The binder covers a surface of a DUF302 domain-containing protein where a largely hydrophobic helical patch adjoins β-strands bearing both nonpolar and polar side chains.

Target sequence: MSYTHTVAVSLSYDDAVERTREALAEHGFGVLTEIDVRATFDKKLGADAAEAVGDYVILGACNPTLASKALAAEPELGALLPCNVVVRRGAGDDRTTIETIDPQTMVKLGESDRVREVADDADARLQAALADIAAGSDAGA

The starting design is a 63-residue minibinder: SDYFMRLFNTFRAMQRAGRATPEMVQELEDVRQEVRDDPNNDEGNRIAFAIAQALLMLAAAMN

In silico complex, binder last:
Amino acid sequence: MSYTHTVAVSLSYDDAVERTREALAEHGFGVLTEIDVRATFDKKLGADAAEAVGDYVILGACNPTLASKALAAEPELGALLPCNVVVRRGAGDDRTTIETIDPQTMVKLGESDRVREVADDADARLQAALADIAAGSDAGA
Amino acid sequence: SDYFMRLFNTFRAMQRAGRATPEMVQELEDVRQEVRDDPNNDEGNRIAFAIAQALLMLAAAMN
């Protein structure tokens, strides 16, 4: 199973979100978008839906150098989409979960070698960011 | 047109089952595709698209 990268950490949800922003930045990712899923469901569906989903945010992370390389190779590719990084903690959870999807799962077979290289680099950086978060939280626990 | 209800219901079904069935995955893929094909590109549809992608990521992680 190499489709997703998941770590569970002892940090509070808020601390995990902040630590995730920091770790992504250390690996070249800026957070361009932030979707507070709990607040979205509260607004669209009401408080019961918000409580059921719990704390849940989607961070749209972008590495401009990798995006530039991917765009130069294949201007129309979805590989240029922000990489989604989820931070979530449901009611009753004793840990906060941080997860990404391997960008290779979004690259179709037959794509150029350049797009494949960019996806591999993005994945390596995302894995390193998650590993840093997990290592830091264990040391801080 | 009720993308958020479909996304929420599928999320809850996945939580209750502890996994993502092929039907649940298909529903998430359907919402994502329908939002992508929707000529209305407002903020709500962009958010629904992002949630659909995130739930597909969750589904892959659960299986």

Its helix 1 lies against the target's helical patch, while helix 3 runs from that patch across the strands. Every structure and outcome here comes from computer modelling, with nothing measured at the bench.

The first variant combines F11->Y in helix 1 with L58->Q in helix 3. Binder F11 rests on target V53, and L58 only grazes target Y56, R88 and E99. The modelled interaction gets stronger, and both mutations are kept. Y11 still meets V53 and adds a hydrogen bond to its backbone, while Q58 hydrogen-bonds to Y56 and lies against R88. Binder M57 loses contact with target N84. Either new bond could account for the gain.

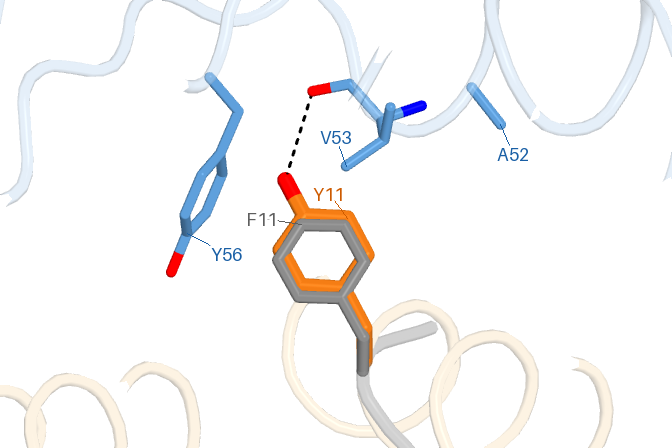
F11->Y, with the old side chain in gray, the new one in orange and target A52, V53 and Y56 in blue. The close-ups each come from a single predicted structure, whose polar contacts are dashed; the text follows the consensus of the predictions, so the two can differ.

F4->V and L55->G are tried together. Binder F4 sits against T40, F41, K44 and L45 of the target's helical patch, whereas L55 in helix 3 just brushes target Y56. This variant ranks far worse than the best design so far. It has no reliable placement on the target. Valine probably covers too little of the patch, and glycine may loosen helix 3.

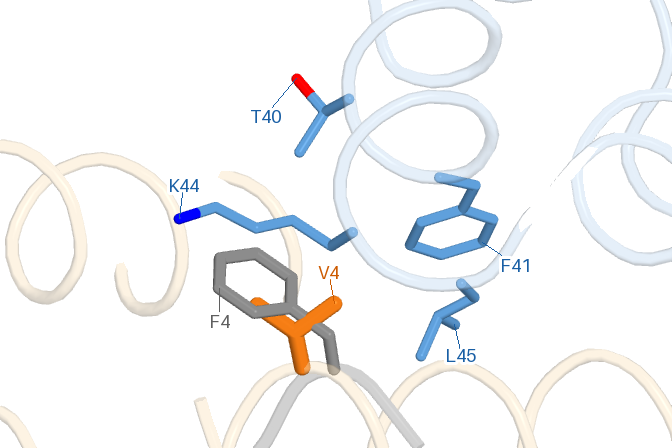
F4->V beside target T40, F41, K44 and L45.

I51->Q changes a helix 3 residue that contacts target V37. The mutation is computed to be strongly unfavorable. The bound arrangement becomes uncertain, plausibly because a polar amide is costly to bury against a nonpolar surface.

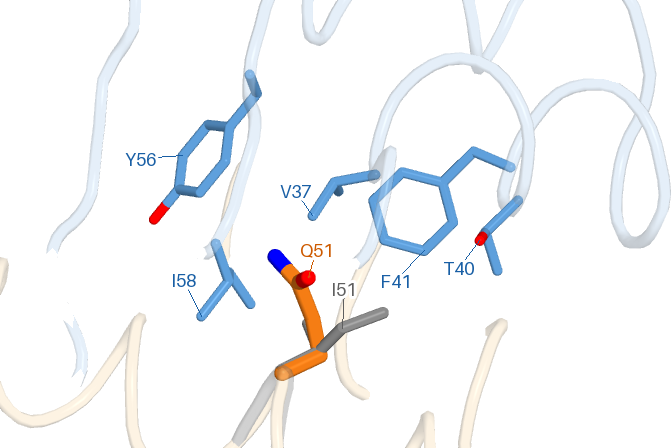
I51->Q laid onto the earlier design's pose, near target V37, F41 and I58.

Another variant pairs F4->A with Q58->M, replacing the ring that meets target T40, F41, K44 and L45 and the amide that bonds to target Y56. It is predicted to bind more weakly. A4 reaches only K44, and M58 skims target Y56, R88 and E99 without the hydrogen bond. Both losses may contribute.

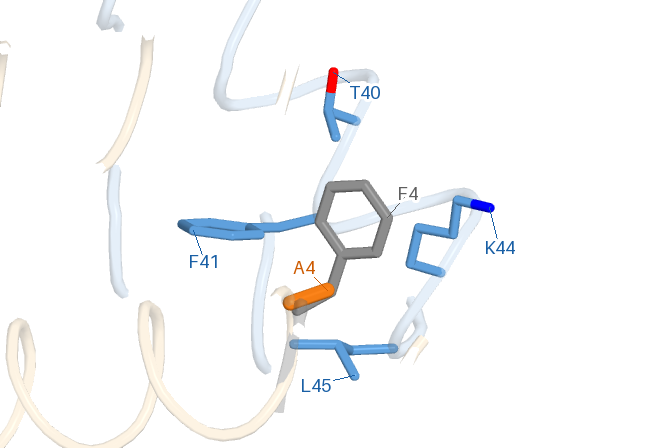
F4->A with target T40, F41, K44 and L45.

F8->I comes with A50->P. Binder F8 in helix 1 nestles among target F41, L45, A49 and A52, and A50 in helix 3 lies at the fringe of target I35, I58 and N84. The modelled interaction gets much weaker. No dependable complex emerges. Proline could distort helix 3, and isoleucine may fill the ring's space poorly.

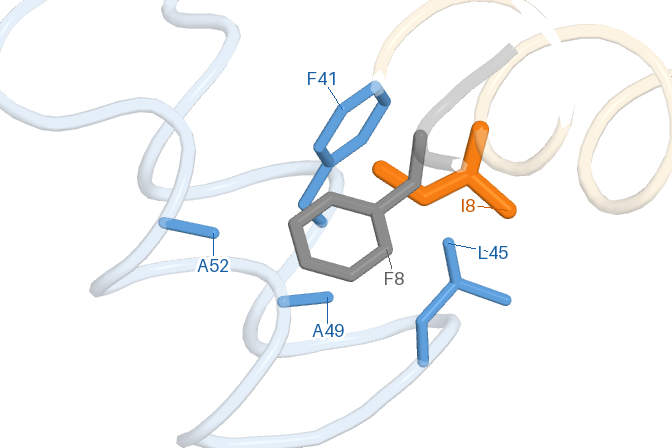
F8->I among target F41, L45, A49 and A52.

F8->G removes that same ring, while I51->M alters the binder's contact with target V37. The pair ranks far worse. With the binder's position unresolved, new contacts cannot be read, though glycine would be expected to leave a gap in the hydrophobic interface.

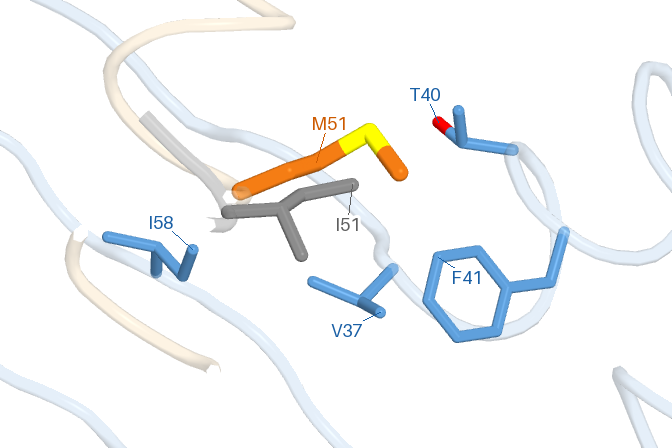
I51->M near target V37, T40, F41 and I58.

I51->M is then made alone, again replacing the isoleucine on target V37. It is computed to be highly unfavorable even with binder F8 present. M51 touches both V37 and F41 of the target, but binder F4 loses its contact with F41. The longer side chain may disturb the neighboring fit of helix 1.

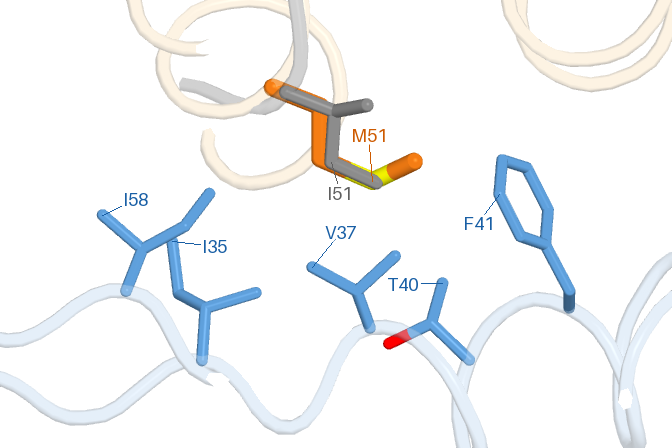
I51->M with target I35, V37, F41 and I58.

I51->L keeps the size of the side chain facing target V37 but moves its branch point. Predicted binding is weaker. L51 reaches target V37, F41 and I58, so lost contacts do not explain the result. Isoleucine's particular shape may simply fit better.

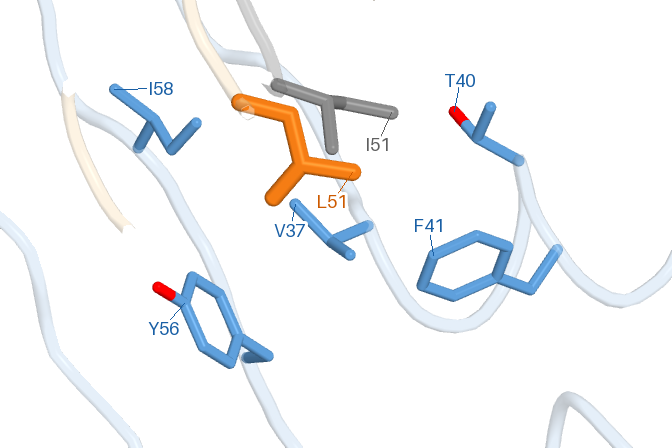
I51->L beside target V37, F41, Y56 and I58.

With I51->T, the residue on target V37 stays β-branched but becomes smaller and more polar. The variant ranks worse. T51 makes only glancing contact with target V37, F41 and I58, suggesting too little nonpolar bulk. Threonine and leucine both cost less than glutamine or methionine, so long, flexible chains seem especially ill suited here.

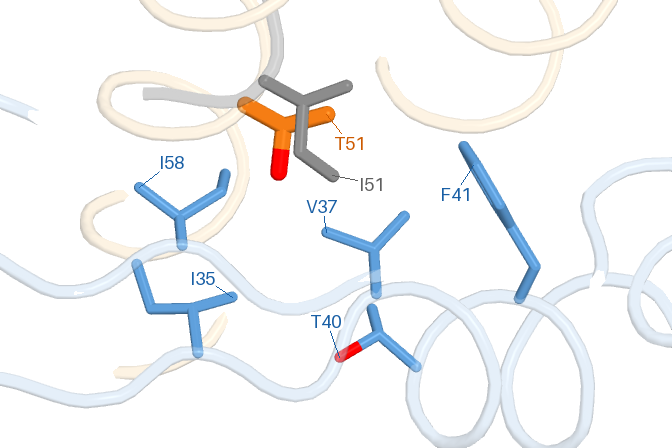
I51->T near target I35, V37, F41 and I58.

F4->L and F8->I put aliphatic side chains in place of two binder rings that share target F41 and L45. The modelled interaction weakens sharply. The binder cannot be placed with confidence, which suggests that hydrophobicity alone does not replace the broad aromatic surfaces, although the two effects cannot be separated.

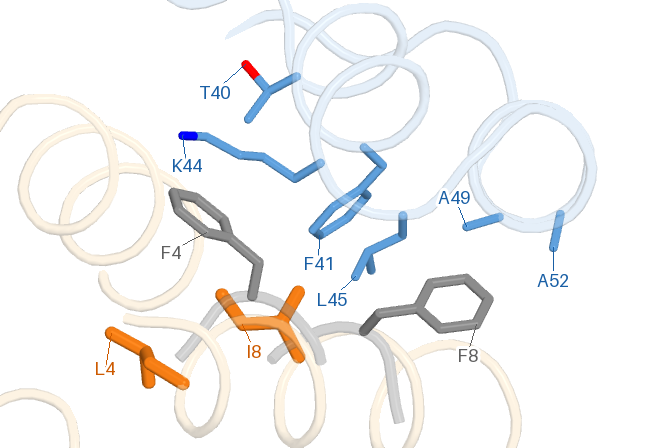
F4->L and F8->I laid onto the earlier design's pose, with target T40, F41, K44, L45, A49 and A52.

F8->N is combined with M57->E. Binder F8 occupies the patch around target F41 and L45, and M57 in helix 3 stretches over target T4, V86, E99, T100 and I101. Together they are computed to be very unfavorable. No trustworthy pose results. Asparagine is probably too polar for the patch, and glutamate may be repelled by target E99.

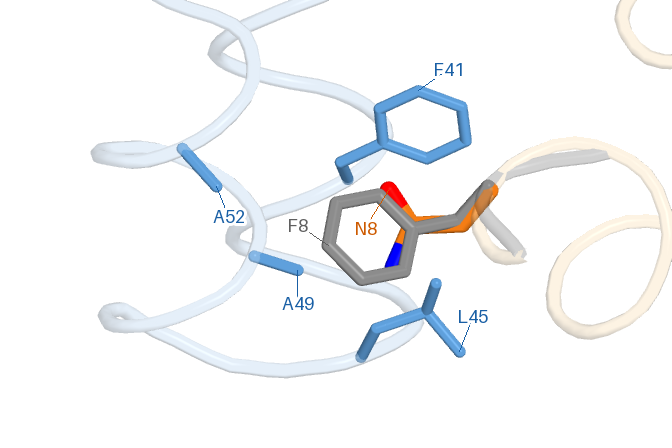
F8->N laid onto the earlier design's pose, among target F41, L45, A49 and A52.

F8->V, on its own, shrinks the side chain lying among target F41, L45, A49 and A52. This design is predicted to bind more weakly. V8 keeps all of those partners except A52, which binder Y11 now touches, and binder L55 settles against target Y56. These adjustments apparently do not make up for the missing ring.

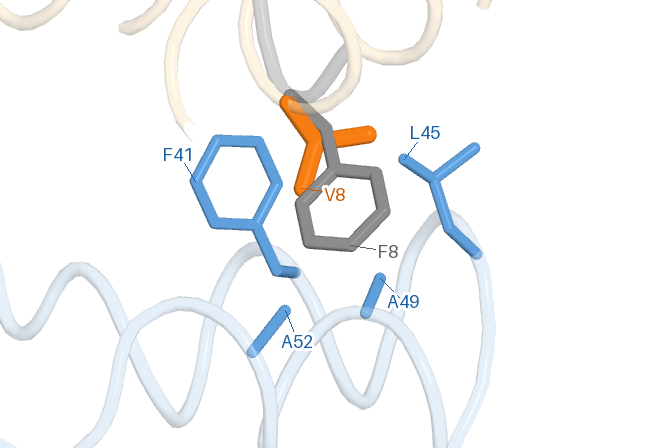
F8->V with target F41, L45, A49 and A52.

Y11->E and M57->S replace the tyrosine bonded to the backbone of target V53 and the methionine lying across the strands around target V86 and E99. The variant ranks far below the best design so far. Its binding mode is unclear. A charge beside nonpolar V53 could be responsible, as could serine's short reach.

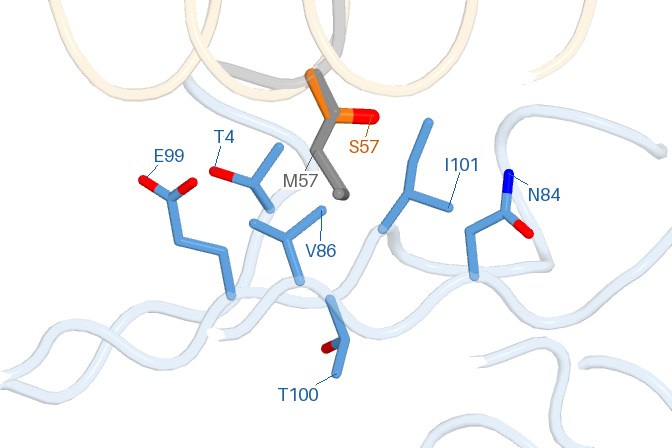
M57->S laid onto the earlier design's pose, near target V86, E99, T100 and I101.

Q53->E places a negative charge at a helix 3 position that only lightly meets target N84. The mutation is computed to be favorable and joins the best design so far. E53 still hardly reaches N84, but binder M57 regains its contact with that residue. A small shift of the helix or an electrostatic effect is possible; the contacts of E53 itself offer no explanation.

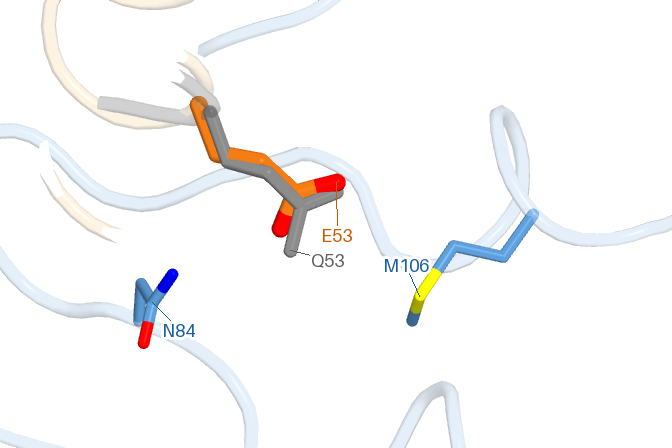
Q53->E beside target N84 and M106.

On this background, F8->M substitutes a flexible chain for the ring against target F41, L45, A49 and A52. Predicted binding becomes much weaker. M8 retains F41, L45 and A49 but misses A52, and binder M57 loses target N84. Valine keeps the same partners at a smaller cost, so those contacts do not explain the size of the drop, though both results point to a preference for the rigid ring.

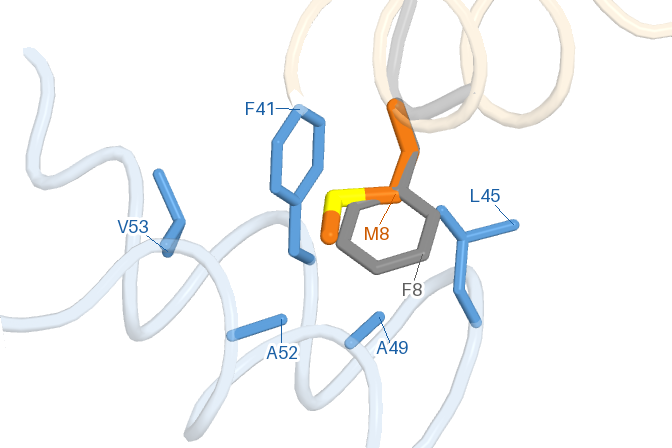
F8->M among target F41, L45, A49, A52 and V53.

Y11->F removes the hydroxyl bonded to the backbone of target V53, and M57->R replaces the side chain covering target N84, V86, E99, T100 and I101. The modelled interaction gets stronger, and both mutations carry forward. F11 stays on V53 without the hydrogen bond, and R57 rests only against I101, so the contacts leave the gain unexplained. Arginine might benefit from the negative charge of nearby target E99, but no salt bridge is seen, and neither mutation is tested alone.

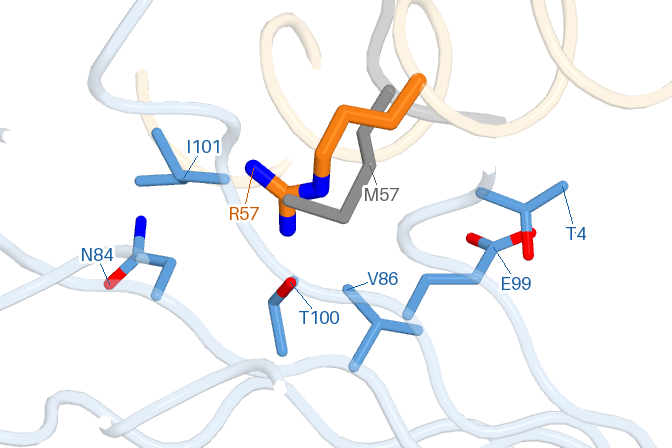
M57->R with target N84, V86, E99, T100 and I101.

F11->Y is now paired with A50->S. Binder F11 contacts target V53, while A50 is at the edge of target I35, I58 and N84. The combination ranks worse. Y11 touches V53 but forms no hydrogen bond this time, and S50 merely grazes I35 and I58. Binder Q15 also loses a hydrogen bond to the backbone of target A52, and binder A54 comes away from target Y56. Either added hydroxyl might unsettle the fit.

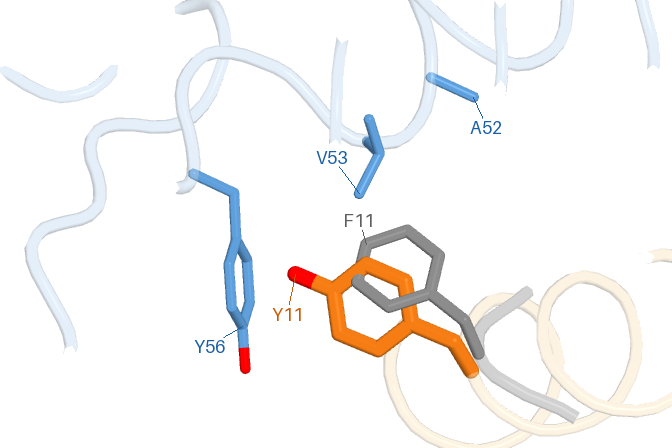
F11->Y near target A52, V53 and Y56.

The best design overall carries Q53->E, M57->R and L58->Q relative to the start, with phenylalanine again at position 11. It ranks far better than the starting design, and its interface is predicted with confidence.

Final sequence: SDYFMRLFNTFRAMQRAGRATPEMVQELEDVRQEVRDDPNNDEGNRIAFAIAEALLRQAAAMN

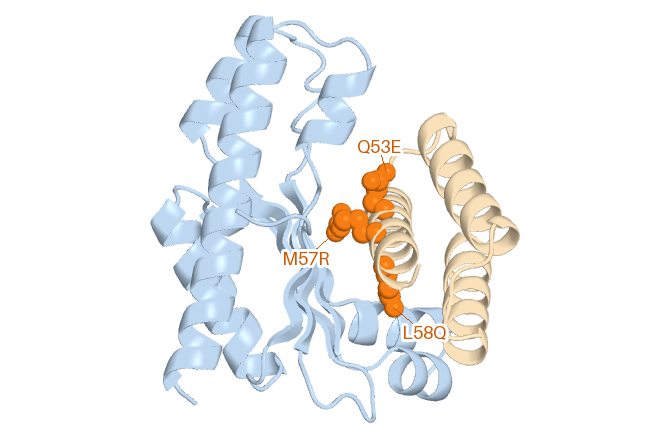
The final complex, with the target in pale blue, the binder in pale orange and the side chains that differ from the start as orange spheres.

Against this target, the predictions favor a closely fitted hydrophobic center: phenylalanines at binder positions 4 and 8 on the helical patch around target F41, and isoleucine at 51 against target V37 and F41. Single mutations support positions 8 and 51, whereas the case for F4 rests on paired changes. Around that center, the best-ranked design has an aromatic ring at 11 on target V53, hydrogen bonds from Q15 to the backbone of target A52 and from Q58 to target Y56, and alanines at 50 and 54. Over the strands it accepts charge, with glutamate at 53 and arginine at 57.

The predictions disfavor smaller or more flexible replacements for binder F4 and F8, and polar or differently shaped side chains at 51, even leucine. Glutamate at 11, glutamate or serine at 57, proline or serine at 50, glycine at 55 and methionine at 58 also call for caution, although each appears only alongside another mutation.